# Designing a minibinder, mutation by mutation

The target is the NADH:ubiquinone oxidoreductase 30kDa subunit domain-containing protein from Saganbacteria.

Target sequence: MRIDESLTNKFGQQIEVQGKSKRRLFLTVPKAIALEVCRFLKEELGARFSTISGVDTRSAVELLFHLPIDREHLVVTLRVPVAKPDLEMPTATGVYPAANWVEREIREMFGVNFLGHPNLQTLLLPDDWPAGVYPLRKHSYDSEIENTEREN

Starting binder sequence: SKEAEERIELMKQIYDAQERLAKLERAFLASGEDDDEIDDLMDEAEGIFEELRFIMRSNPHLSEETKKEIKKLLKEAFDILKKIFKKMQ

Predicted starting complex, target first:
Amino acid sequence: MRIDESLTNKFGQQIEVQGKSKRRLFLTVPKAIALEVCRFLKEELGARFSTISGVDTRSAVELLFHLPIDREHLVVTLRVPVAKPDLEMPTATGVYPAANWVEREIREMFGVNFLGHPNLQTLLLPDDWPAGVYPLRKHSYDSEIENTEREN
Amino acid sequence: SKEAEERIELMKQIYDAQERLAKLERAFLASGEDDDEIDDLMDEAEGIFEELRFIMRSNPHLSEETKKEIKKLLKEAFDILKKIFKKMQ
């Protein structure tokens, strides 16, 4: 069974196939199932962890997991939007221990809080770097939306 | 500090290049076409990004020699992105 069919059979409409080629599969999944998908890819389909990248947008930081499946000569890119302002994401370190360092980097640069990470400490920024200032954030969150939510 | 600002600027360039590659990848994959040359170029760019992030993570203080190597790798990555874009035209 092809990799994309295995994923859609398991997760159905929760996974969006953005595109595929012979050597690449690009998926978008909601945060709520992202670790289940990572675990399925690892345990059932043989994926390993390469890295996570981040893309800042107005409403979210998008995490891009790069998960090669070597025996299939395929790289799965798993796009996971993490909504602002909370920017909370369960740590992937329980599925892929190799995610430890890159999650620390992404937290520093984008402000994603990786819940359950064993040692979520600064790596690159100096100790006196201002709290709440994230160098790779390009888009401010709409403060009127945030203020309205806090009034409730 | 100047040292922190230089490091952050280099990280911005690395992540900008990665974002550009992701956009090109999505456009390529949405077309439904297969092209081994484009896939090889994308693999090469991803390897450069992995090397760049490893250099940044392994060097808490960037020597002038290391900064030159980072800038050389960034130029190579952007050249690859241009090749991918041209082949998709």

All structures and binding outcomes here are computed predictions, not laboratory measurements.

## Round 1

Is predicted binding diminished in the R26F variant?

No, it is about the same, and the parent sequence, the best design so far, stays. In binder helix 1, Arg26 hydrogen-bonds to target Gln18 and touches target Phe26, but sits near the target's positive Arg79. Phenylalanine simply rests against target Gln18, so relief from repulsion may offset the lost contacts.

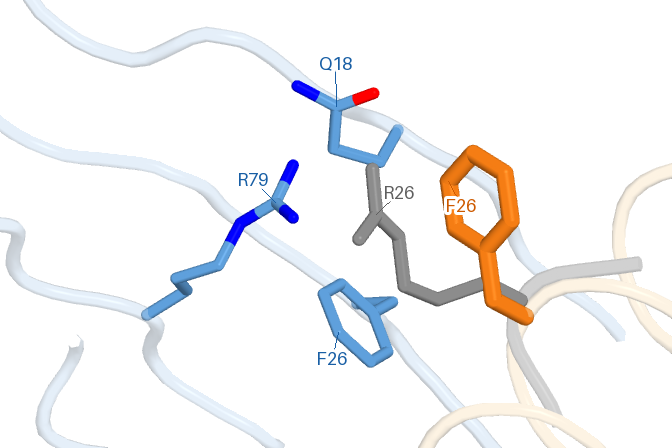
R26F beside target Gln18, Phe26 and Arg79, with the old side chain gray, the new one orange and target residues blue. Dashes in these pictures mark polar contacts in a single prediction; the discussion ignores those that don't recur across predictions.

## Round 2

Is the Y15M+F28Q+A30Y variant predicted to bind more strongly?

No, it appears comparable and is not kept. Binder Tyr15 hydrogen-bonds to target Glu105 and touches target Phe110 and Leu136. Methionine retains Leu136 and adds target Met109, while the new residues at 28 and 30 make no lasting contact. Salt bridges gained elsewhere may compensate for the missing ring.

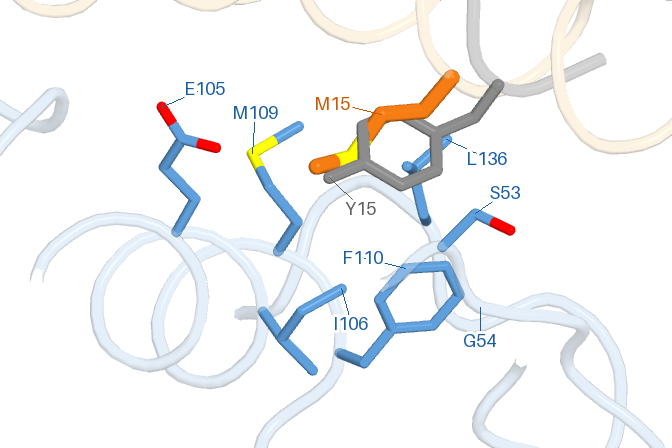
Y15M among target Glu105, Met109, Phe110 and Leu136.

## Round 3

How does E19I change binding to the target?

It erodes predicted binding and is dropped. Glu19, in binder helix 1, lies against target Val55 and forms a salt bridge with target Lys138. Isoleucine keeps only the Val55 contact, suggesting that this spot prefers a polar side chain.

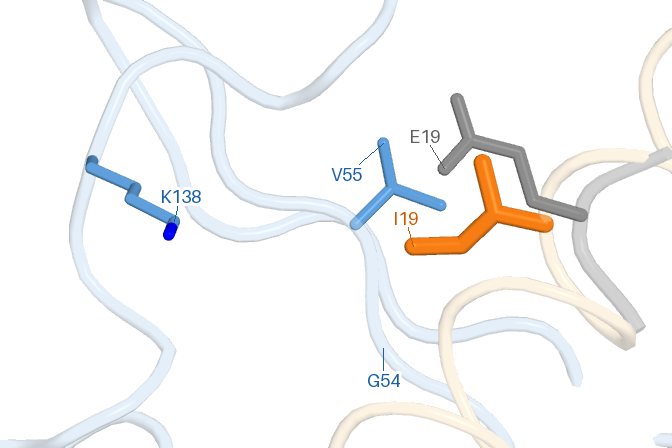
E19I beside target Gly54, Val55 and Lys138.

## Round 4

What does D40P+M42R+R57K do to affinity?

It sharply reduces predicted affinity, so the parent sequence stands. In binder helix 2, Pro40 loses aspartate's salt bridge to target Arg23, Arg42 puts positive charge where methionine lay against target Arg24, and Lys57 still touches target Trp101. Repulsion and proline's tendency to disrupt helices are plausible causes, but neither is isolated.

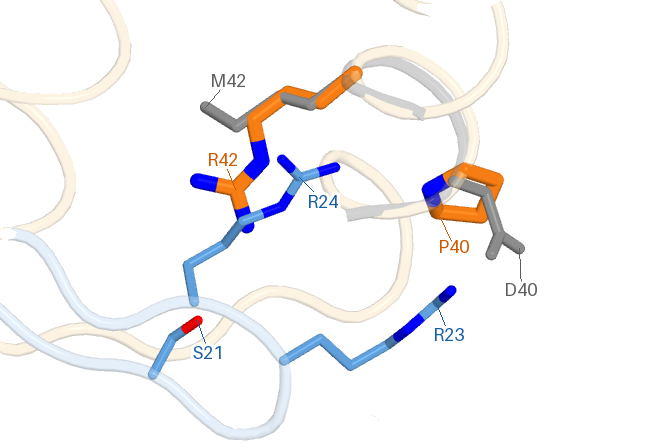
M42R and D40P near target Ser21, Arg23 and Arg24.

## Round 5

What does R57D do to the interaction?

It greatly loosens the modelled interaction and is discarded. Binder Arg57 lies against target Trp101, whereas the variant cannot be placed reliably, leaving its contacts unknown. Aspartate may be too short to cover the ring, and its charge may sit badly near target Glu105.

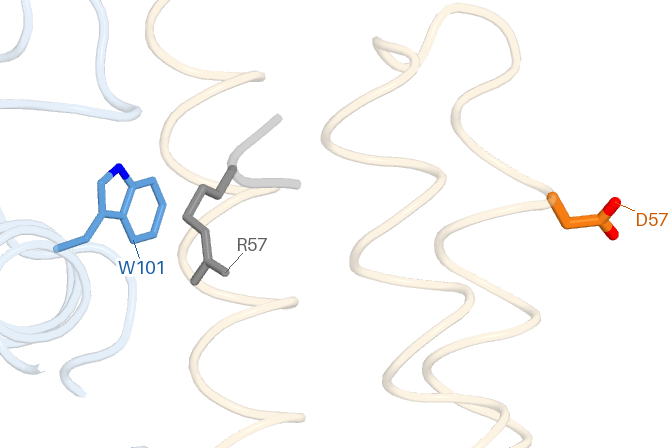
R57D beside target Trp101, with the variant laid onto the parent sequence's pose.

## Round 6

Is D39N harmful or helpful?

Helpful, by prediction, and the variant becomes the parent sequence. Asp39, in binder helix 2, forms a salt bridge with target Arg24. Asparagine substitutes a hydrogen bond while keeping the backbone hydrogen bond to that arginine and the contact with target Arg23. Elsewhere, binder Tyr15 reaches target Ser53, and binder Glu25 loses its salt bridge to target Arg24. A neutral amide seems sufficient here, though the contacts do not clearly explain the gain.

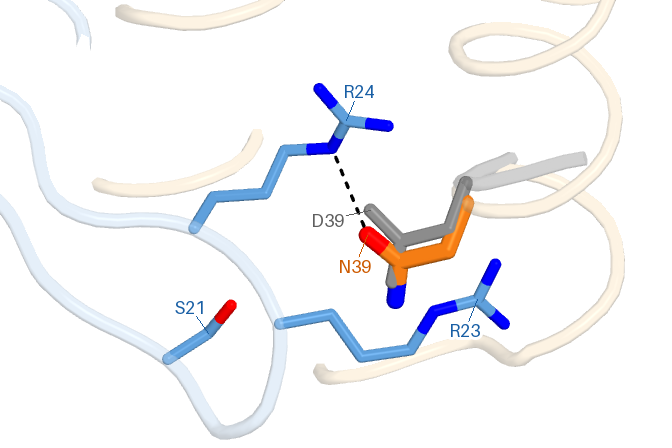
D39N beside target Ser21, Arg23 and Arg24.

## Round 7

Is predicted binding diminished in the Y15T variant?

Yes, severely, and the mutation is rejected. Binder Tyr15 nestles among target Ser53, Glu105, Ile106, Phe110 and Leu136, hydrogen-bonding to Glu105. Threonine reaches only Leu136. Since methionine is tolerated alongside other mutations in round 2, filling this pocket probably matters more than the hydrogen bond.

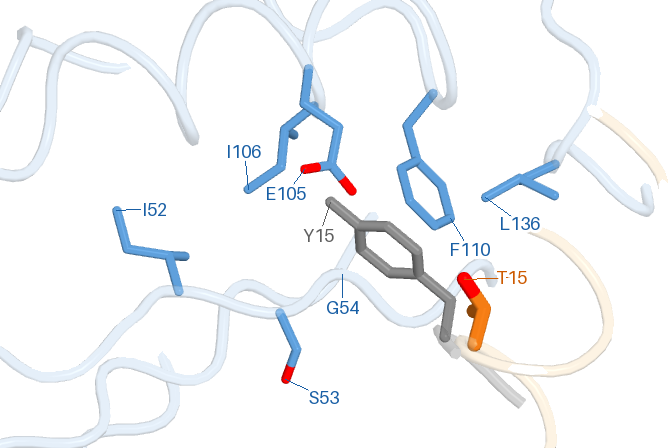
Y15T among target Ser53, Glu105, Ile106, Phe110 and Leu136.

## Round 8

Is the E19L variant predicted to bind more strongly?

No, it appears to bind more weakly and is set aside. Leucine touches target Val55 just as glutamate does, but binder Gln18 and Glu25 lose hydrogen bonds to target Ser53 and Thr77. This parent sequence lacks the salt bridge to target Lys138, so losing it cannot explain both E19I and E19L. A hydrophobic side chain may simply suit this spot poorly.

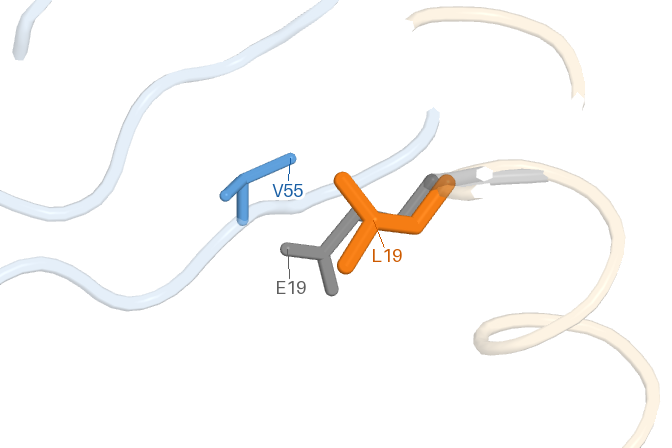
E19L beside target Val55.

## Round 9

How does I8Q+D43P+R57V change binding?

It erodes predicted binding badly, and none of the mutations is kept. Ile8, in binder helix 1, meets target Leu125, Trp129 and Pro135, and polar glutamine loses Leu125. Binder Pro43 gives up aspartate's salt bridges to target Arg23 and Arg24 and may distort helix 2. Binder Val57 keeps target Trp101 and adds target Leu123 and Leu124. The blame cannot be assigned to one mutation.

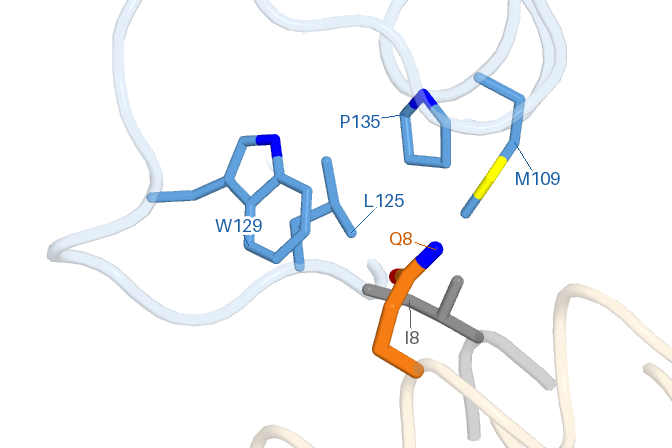
I8Q near target Met109, Leu125, Trp129 and Pro135.

## Round 10

What does L29Q do to affinity?

It reduces predicted affinity, so leucine stays. In binder helix 1, Leu29 lies across target Gly19, Lys20, Ser21 and Arg24. Glutamine hydrogen-bonds to the backbone of target Gly19 and Arg24 but covers less of this surface. The new bonds apparently do not repay the lost packing and the cost of taking an amide out of water.

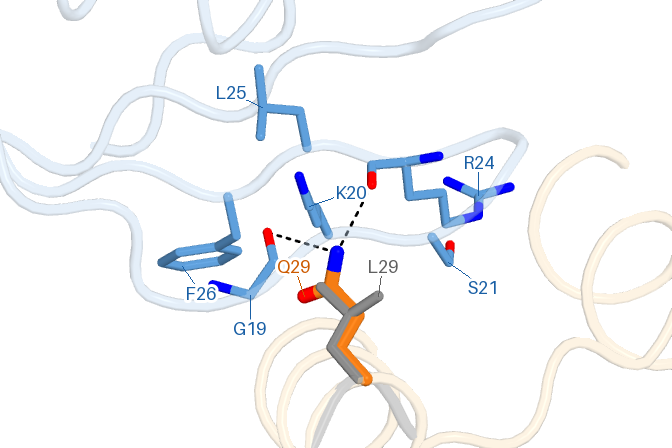
L29Q beside target Gly19, Lys20, Ser21 and Arg24.

## Round 11

What does R57W do to the interaction?

It tightens the modelled interaction and joins D39N in the parent sequence. Where binder Arg57 touches only target Trp101, tryptophan also reaches target Val102 and Leu123 and hydrogen-bonds to target Glu105. A broad ring bearing a hydrogen-bond donor seems well matched to this hydrophobic patch with an acidic edge, which also fits aspartate's poor showing.

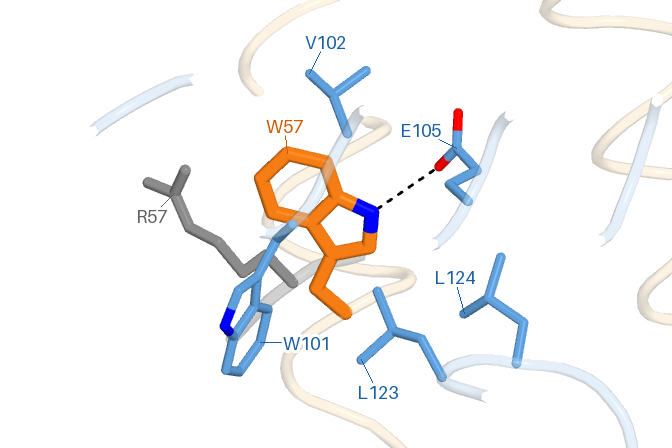
R57W among target Trp101, Val102, Glu105 and Leu123.

## Round 12

Is R26L+E46L+E50V harmful or helpful?

Helpful, according to the prediction, and all three are carried forward. Binder Leu26 keeps the contact with target Phe26 without placing a positive charge near target Arg79. In binder helix 2, Leu46 settles against target His66, which glutamate only grazed, and Val50 trades a hydrogen bond to target Ser50 for contact with target Thr51. Replacing charges with nonpolar packing probably helps, but each mutation's share is unknown.

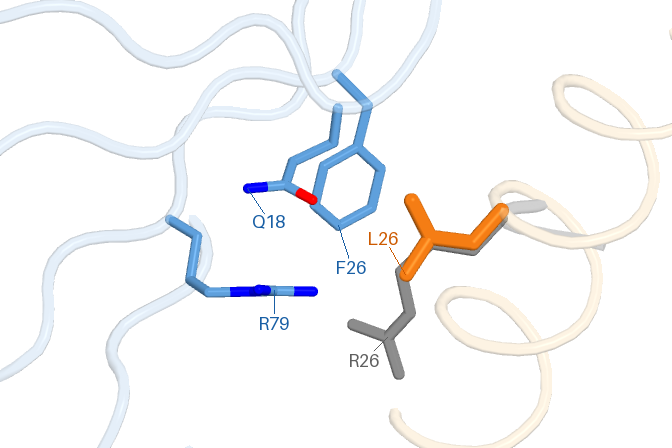
R26L near target Gln18, Phe26 and Arg79.

## Round 13

Is predicted binding diminished in the R53E variant?

No, it is essentially unchanged, and the parent sequence stays. Arg53, in binder helix 2, hydrogen-bonds to target Thr51 and the backbone of target Ile52, and forms a salt bridge with target Glu105. Glutamate keeps only the Thr51 bond and brings like charge close to Glu105. The contacts do not explain why this is tolerated.

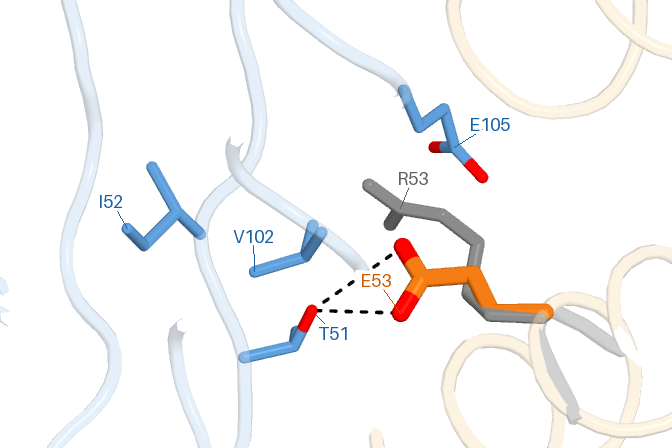
R53E near target Thr51, Ile52, Val102 and Glu105.

## Round 14

Is the Q18R+E25R+F28M variant predicted to bind more strongly?

No, it appears to bind far more weakly and is dropped. In binder helix 1, Arg18 hydrogen-bonds to target Ser53, which glutamine rested against. Binder Arg25 loses glutamate's packing against target Arg24 and Phe26 and its hydrogen bond to target Thr77, and puts like charge beside Arg24. Binder Met28 loses phenylalanine's glancing contact with that arginine. Binder Tyr15 and Glu19 also shed contacts, so the combination may shift the helix.

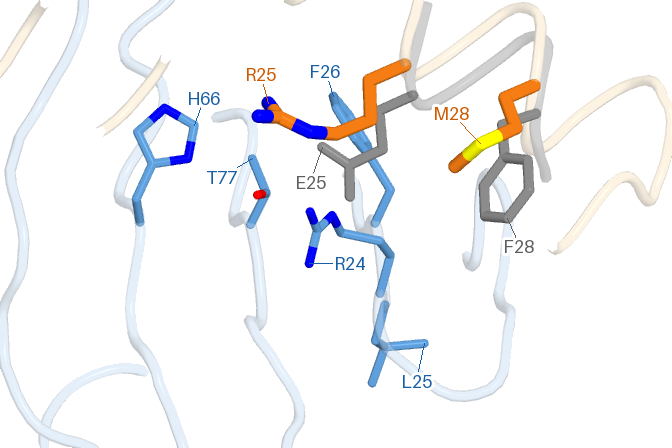
E25R and F28M near target Arg24, Phe26 and Thr77.

## Round 15

How does E25R alone change binding?

It leaves predicted binding about as is and is not adopted. Binder Arg25 again loses the bond to target Thr77 and sits near target Arg24, but now keeps contact with target Phe26. The large loss in round 14 therefore seems to require Q18R, F28M or both, possibly acting together with E25R.

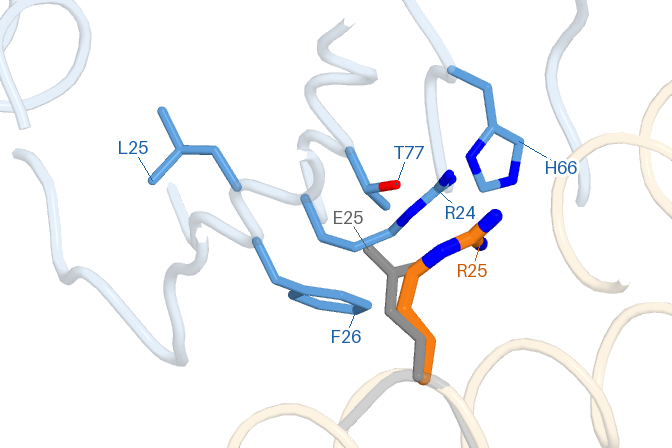
E25R near target Arg24, Phe26 and Thr77.

## What does this target want from a binder?

The best design carries R26L+D39N+E46L+E50V+R57W and is predicted to bind far better than the start, with a confidently modelled interface.

Final binder sequence: SKEAEERIELMKQIYDAQERLAKLELAFLASGEDDDEINDLMDEALGIFVELRFIMWSNPHLSEETKKEIKKLLKEAFDILKKIFKKMQ

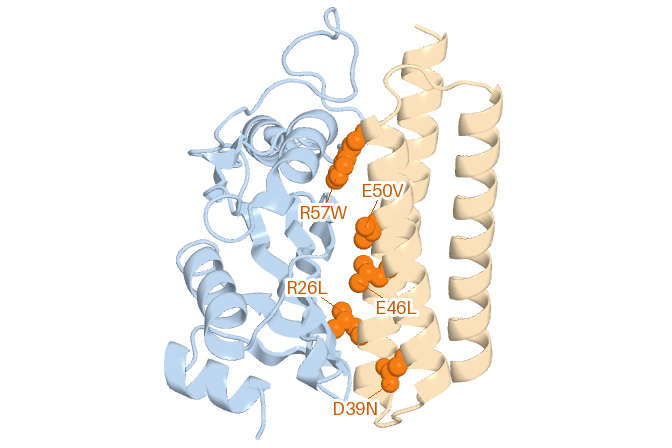
The final complex, with the target pale blue, the binder pale orange and side chains that differ from the start as orange spheres.

The predictions favor large or hydrophobic side chains at the binder's main anchors. These are tyrosine, or perhaps methionine, at 15 in the pocket by target Leu136, leucine at 29 across target Gly19 to Ser21, and tryptophan at 57 beside target Trp101. Binder Leu26, Leu46 and Val50 are favored as a group, while position 19 does better with glutamate and position 39 with asparagine. The best design also retains binder Ile8 against target Trp129, and binder Asp40 and Asp43 facing the target's Arg23 and Arg24 region, although these are changed only in combinations.

The predictions disfavor small polar residues at binder positions 15 and 57, aliphatic ones at 19, and glutamine at 29. Both combinations with proline in helix 2 also fare badly. Charge reversal at binder position 25 or 53 alone changes little, so a modelled salt bridge or hydrogen bond is not enough to show that a residue is needed.